Mutations at the interface between a nanobody and RegX3

The target is the sensory transduction protein RegX3 from Actinomycetota.

Target sequence: MNGDTITLPLKEFDLLEYLMRNSGRVLTRGQLIDRVWGADYVGDTKTLDVHVKRLRSKIEADPANPVHLVTVRGLGYKLEG

Starting nanobody, numbered sequentially rather than by an antibody scheme: EVQLVESGGGVVQPGGSLRLSCAASGSTDGIIFMYWYRQAAGIERELIATILYSGEMYYVDSVKGRFTISRDNSENTMYLQMNSLRAEDTGLYYCAARELLGRILSDYWGQGTLVTVSS

All structures and binding changes described here are computational predictions, not observations.

When F33Q and D107Y are applied to the starting nanobody, the first parent, binding is predicted to weaken greatly. Binder F33, in CDR1, rests against target I59 and H68, while D107, in CDR3, forms backbone hydrogen bonds with target G3 and D4. The candidate cannot be placed reliably on the target, so lost aromatic packing is only a possible cause.

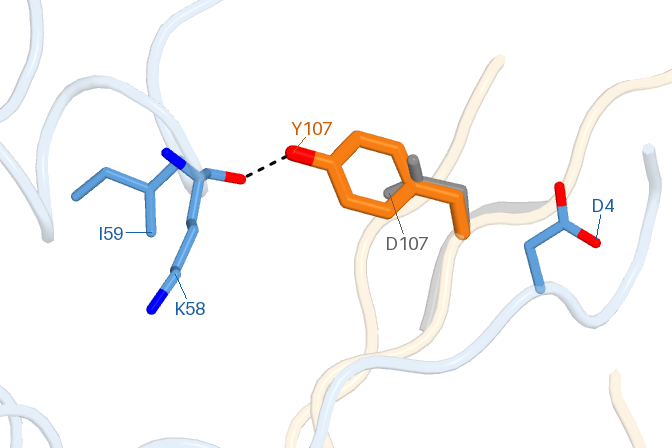
D107Y near target D4, K58 and I59, with the old side chain gray, the new one orange and target residues blue. The close-ups each come from a single predicted structure, whose polar contacts are dashed; the text counts only contacts that most of the models share.

The F33L and T50F variant, modelled with the target, is seemingly a much weaker binder. Leucine removes the ring beside target I59 and H68, and phenylalanine adds bulk where T50 only grazes target V67 and H68. No dependable complex emerges, and either mutation could be responsible.

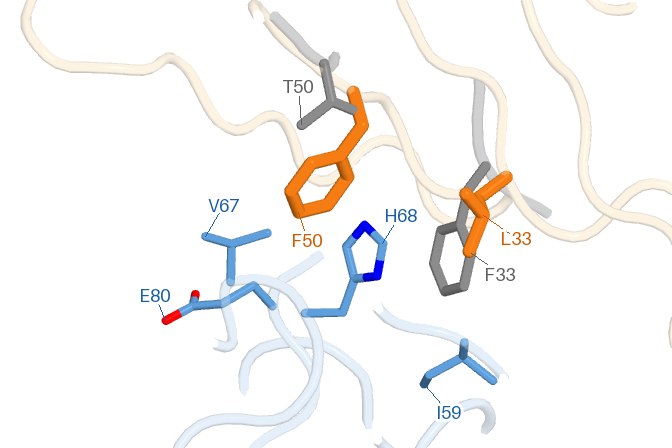
F33L and T50F beside target I59, V67, H68 and E80.

If the binder undergoes L52Q and M57T, its complex is expected to form more readily. In CDR2, L52 lies against target E80, whereas Q52 hydrogen-bonds to target S23 and meets L79. Position 57 gains only a glancing contact with target G81. The new contacts may outweigh packing lost at target K58, I59 and A61. This candidate becomes the parent.

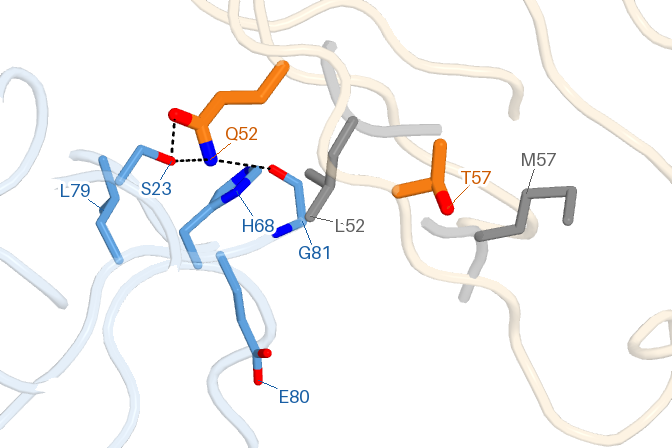
L52Q and M57T with target S23, H68, L79, E80 and G81.

The predicted effect of L100I and L105I on binding is detrimental. In CDR3, residue 100 moves from target F13 to M20, while residue 105 keeps its backbone bond to target I6 and its contact with L8. Packing on target H68 and L79 is lost elsewhere. Isoleucine is as hydrophobic as leucine but branches nearer the backbone, which suggests that shape matters here.

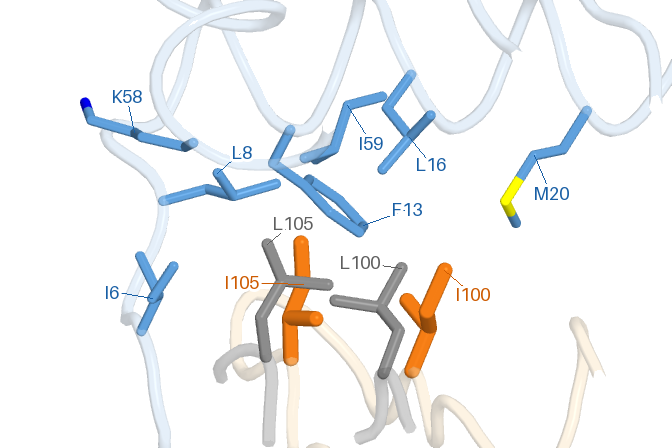
L100I and L105I among target I6, L8, F13, L16, M20, K58 and I59.

With L105H and S106Y, the predicted hold on the target weakens sharply. In the parent, L105 sits against target L8, and S106 just brushes target D4 and T5. A polar ring may suit the first site poorly, or tyrosine may crowd the second, but the model finds no trustworthy arrangement to distinguish these explanations.

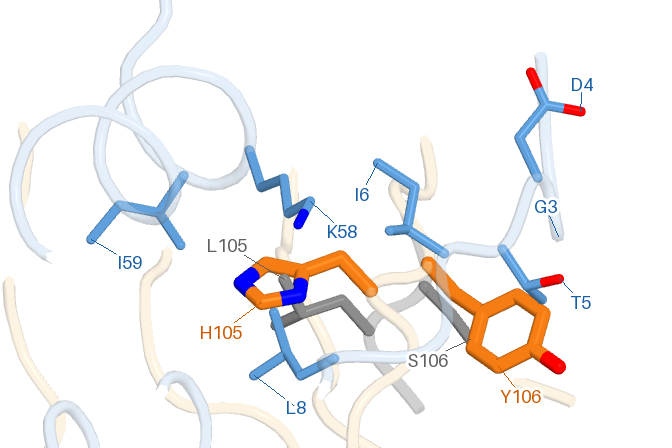
L105H and S106Y laid onto the parent's pose, near target G3, D4, T5, I6 and L8.

Modelled in the complex, the Y53F and S106T variant appears to bind more strongly. Binder Y53 has no lasting partner, but F53, lacking the hydroxyl, settles against the hydrophobic target M20. Threonine adds a methyl group at 106 and fits against target G3 and T5. Binder Q52 and Y58 also gain contact with target G81. Either mutation may supply the benefit, and both pass into the new parent.

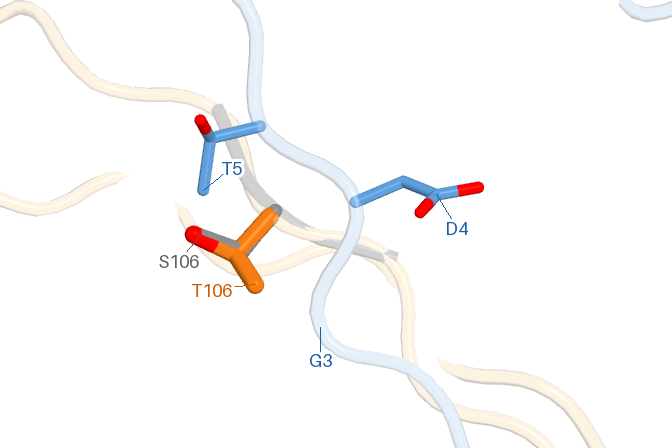
S106T beside target G3, D4 and T5.

If the binder takes on Y35Q and R103L, the complex is predicted to form far less readily. Position 35 loses its hydrogen bond and packing with target H68. R103 lies along target T7, L8, L10 and F13 and hydrogen-bonds to the L8 backbone, whereas L103 meets target F13, L16, E17 and M20. The whole binder shifts, plausibly because two polar anchors disappear together.

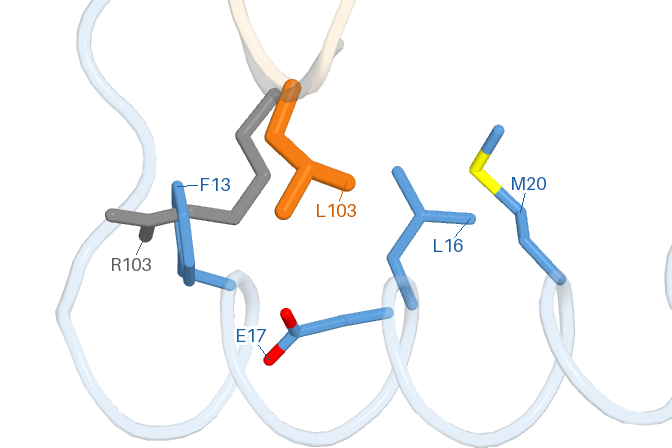
R103L with the parent laid onto the new pose, near target F13, L16, E17 and M20.

The computed effect of L100S and I104V is strongly detrimental. Valine preserves the contact of position 104 with target T5, but the small, polar S100 leaves target F13 and finds no stable replacement. Losing this hydrophobic contact on the target helix is the likelier cause, although the mutations are not tested apart.

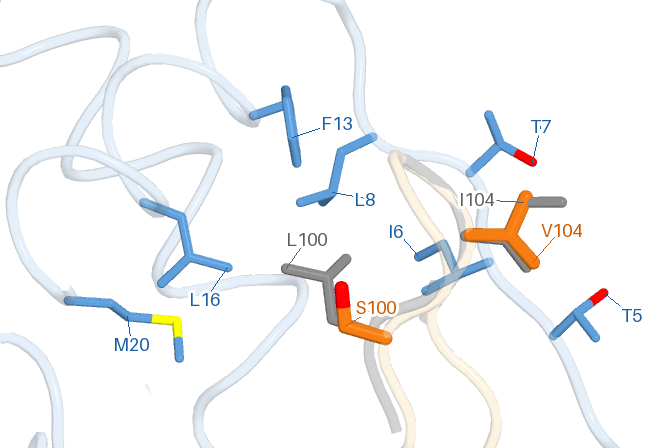
L100S and I104V with target T5, I6, T7, L8, F13, L16 and M20.

When Y58Q and L105K are introduced, binding is expected to become much weaker. The parent's Y58 covers target V67 and G81, and its L105 adjoins target L8. The candidate has no reliable binding geometry. Removing an aromatic surface and putting a charge beside a leucine could each be costly.

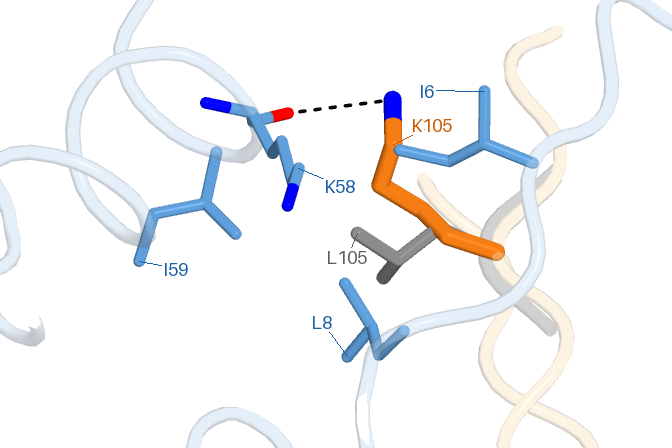
L105K near target I6, L8, K58 and I59.

The R98L and R103S variant is, as modelled, a far weaker binder. In CDR3, R98 hydrogen-bonds to the backbone of target K58 and I59, whereas L98 simply leans on I59. S103 keeps the main-chain pairing with target L8 and a contact with F13, but gives up arginine's additional bond to L8 and its packing along T7, L8 and L10. Serine is probably too short to cover that surface, though the change at 98 may share the cost.

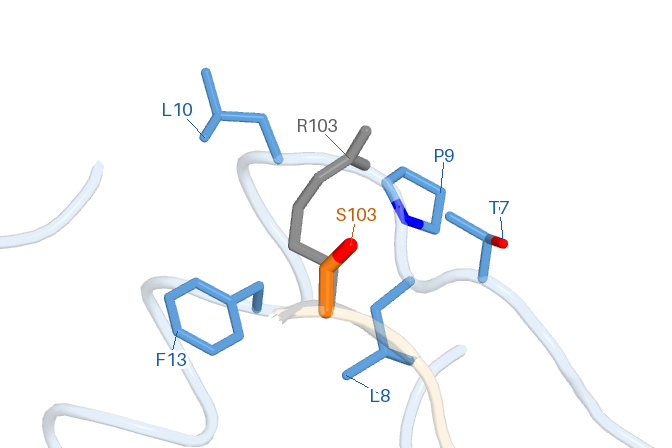
R103S beside target T7, L8, P9, L10 and F13.

If the binder undergoes Y35H and Y58I, its complex is predicted to form much less readily. H35 still touches target H68 but lacks tyrosine's hydrogen bond, and I58 retains target V67 and G81 while adding E80. The bond from binder S54 to target S23 also disappears. Since packing largely survives, the missing bond to H68 may explain the decline, with histidine perhaps too short to replace tyrosine.

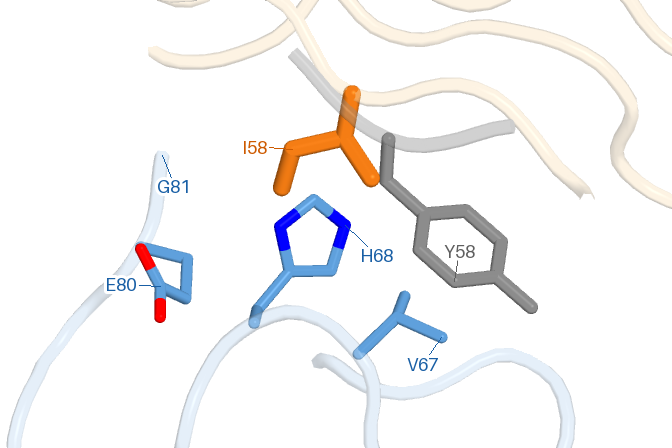
Y58I with target V67, H68, E80 and G81.

The expected effect of E56S and L100Y on binding is severely detrimental. The parent's E56 only skims target S23, G24, E80 and G81, while its L100 rests on target F13. Tyrosine may be too bulky for the space that leucine occupies against the helix, but the modelled complex is too uncertain to confirm this or to exclude a role for S56.

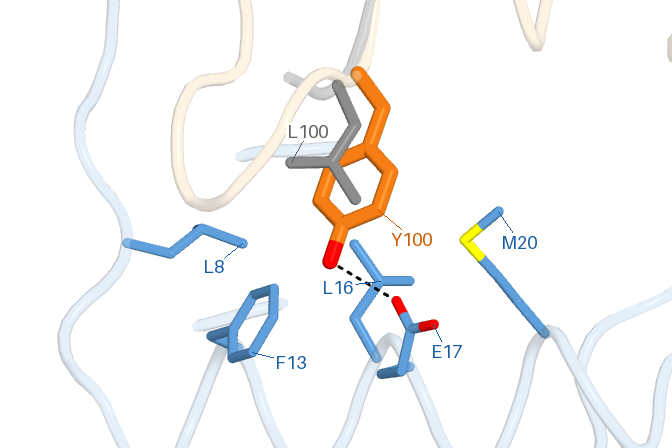
L100Y among target L8, F13, L16, E17 and M20.

When S54T and I104T are applied, predicted binding stays about the same, and the parent is retained. T54 remains marginally in touch with target S23 but loses serine's hydrogen bond to it. T104 lies against target T5 just as isoleucine does, while binder R103 loses its packing on target L8. The bond from position 54 thus seems dispensable, and position 104 appears to accept a more polar side chain with similar branching.

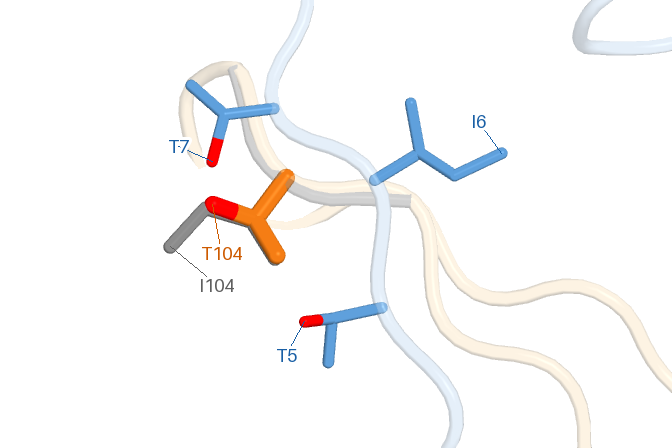
I104T beside target T5, I6 and T7.

The R103F and T106N variant, modelled with the target, seems a weaker binder. F103 keeps the main-chain pairing with target L8 and covers L10 and F13, but loses T7, the packing on L8 and the further hydrogen bond that arginine donates. N106 trades packing on target G3 and T5 for a hydrogen bond to T5. Nearby, binder I104 leaves target T5 and binder D107 loses its backbone bond to target G3, suggesting that CDR3 lies less snugly along the target strand.

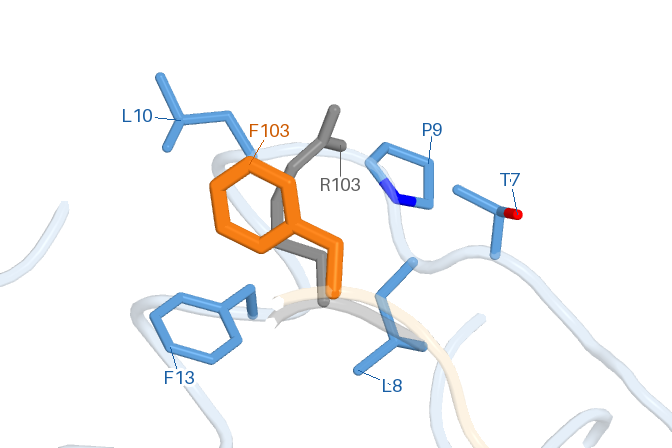
R103F near target T7, L8, P9, L10 and F13.

If the binder acquires R98K and D107T, the complex is computed to form more readily. K98 rests against target I59 in place of arginine's bonds to the K58 and I59 backbone. T107 keeps the main-chain bond to target D4 but not that to G3. Binder L47 and L105 regain target A61 and K58 respectively, while some contacts with target T5, L8 and S23 lapse. These exchanges do not clearly explain the gain, although removing a negative charge near target D4 may help. The candidate becomes the parent.

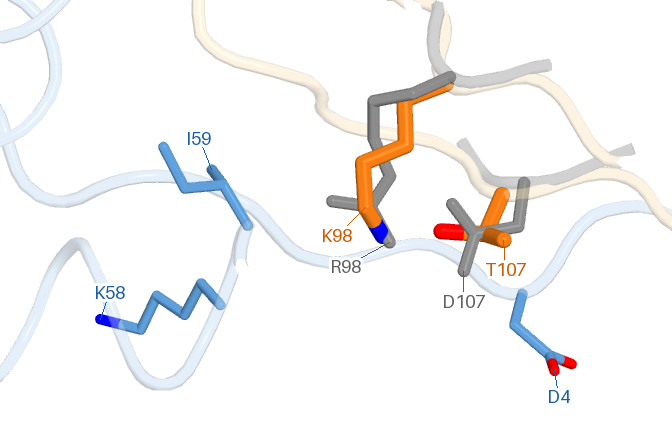
R98K and D107T with target D4, K58 and I59.

The predicted effect of Q52I and E99Q on binding is favorable. I52 gives up glutamine's hydrogen bonds to target S23 and the backbone of E80 and G81, and instead fits against those last two residues. Around it, binder T50 gains a bond to the target G81 backbone, and binder F53 reaches target S23 and L79. Better seating of CDR2 as a whole may therefore repay the lost bonds. Position 99 has no persistent target partner before or after, but its loss of charge could also contribute. Both mutations enter the new parent.

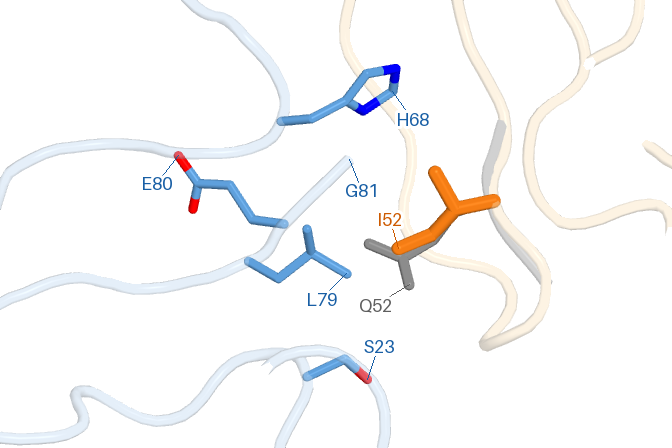
Q52I among target S23, H68, L79, E80 and G81.

With E56K and T107S, binding is expected to persist essentially unchanged, and the parent stays. Binder E56 lies against target E80, whereas K56 makes only fleeting contact with target S23, G24 and G81. Reversing the charge beside a glutamate might seem attractive, but no salt bridge appears. S107 keeps the backbone bond to target D4 and restores that to G3, which suggests that either small hydroxyl-bearing residue can serve here.

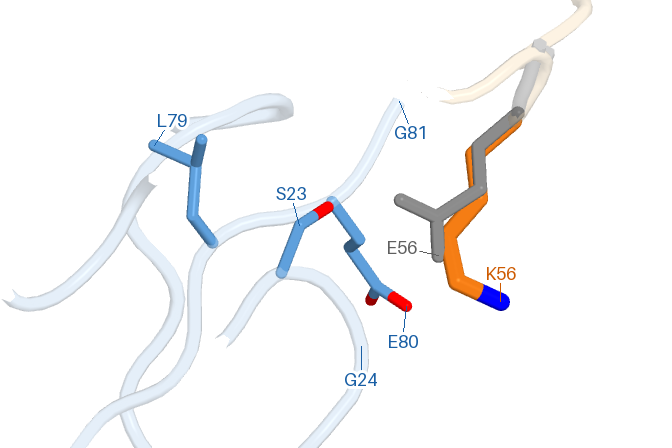
E56K near target S23, G24, L79, E80 and G81.

In the modelled complex, the T50L and R103F variant appears to bind more weakly. L50 touches target H68 and G81 but has no hydroxyl to bond to the G81 backbone, and binder I52 loses its packing on target E80 and G81. F103 again keeps target L10 and F13 while losing T7 and the side-chain bond to L8. A new backbone bond between binder T57 and target G81 seemingly fails to compensate. Both candidates containing R103F fare worse, which points toward a preference for arginine without isolating it.

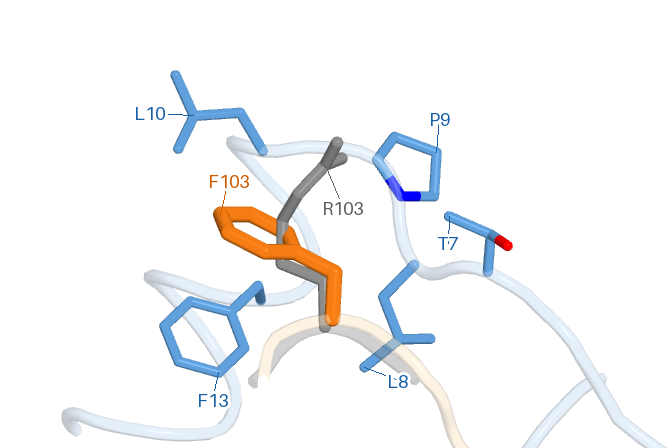
R103F with target T7, L8, P9, L10 and F13.

The best design overall is the parent produced by Q52I and E99Q. Relative to the start it carries L52I, Y53F, M57T, R98K, E99Q, S106T and D107T. It is predicted to bind far better than the starting nanobody, and its interface is modelled with confidence.

Final sequence: EVQLVESGGGVVQPGGSLRLSCAASGSTDGIIFMYWYRQAAGIERELIATIIFSGETYYVDSVKGRFTISRDNSENTMYLQMNSLRAEDTGLYYCAAKQLLGRILTTYWGQGTLVTVSS

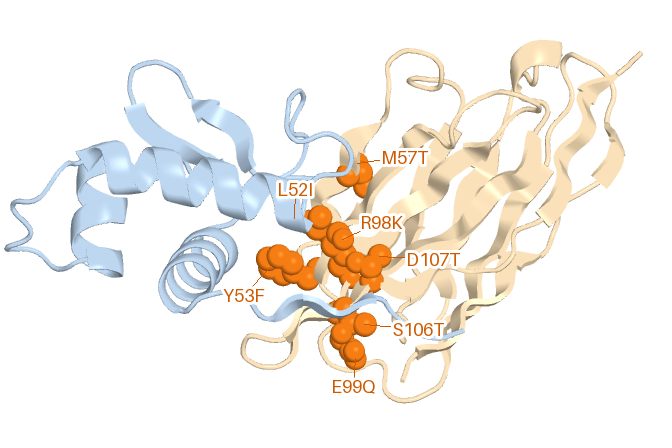
The whole final complex, with the target pale blue, the binder pale orange and the side chains that differ from the start as orange spheres.

The predictions favor a binder whose CDR3 runs along the target's N-terminal strand, with binder positions 103, 105 and 107 pairing through the backbone with target L8, I6 and D4. Arginine suits 103, where it both packs and donates a hydrogen bond, and leucine suits 100 and 105, against target F13 and L8. Threonine at 106, a small uncharged residue at 107 and lysine at 98, beside target I59, complete this side of the interface.

On the other side, the predictions favor aromatic binder residues: F33 and Y35 around target H68, F53 against target M20 and L79, and Y58 over target V67. Binder T50 supplies a hydroxyl and I52 a hydrophobic surface for the target's C-terminal end. Binder positions 54, 56 and 104 appear more tolerant. The changes to avoid, bearing in mind that all are tested in pairs, are replacing the aromatics at 33, 35 and 58, adding bulk at 50, giving up arginine at 103, and substituting polar, bulky or differently branched residues for the leucines at 100 and 105.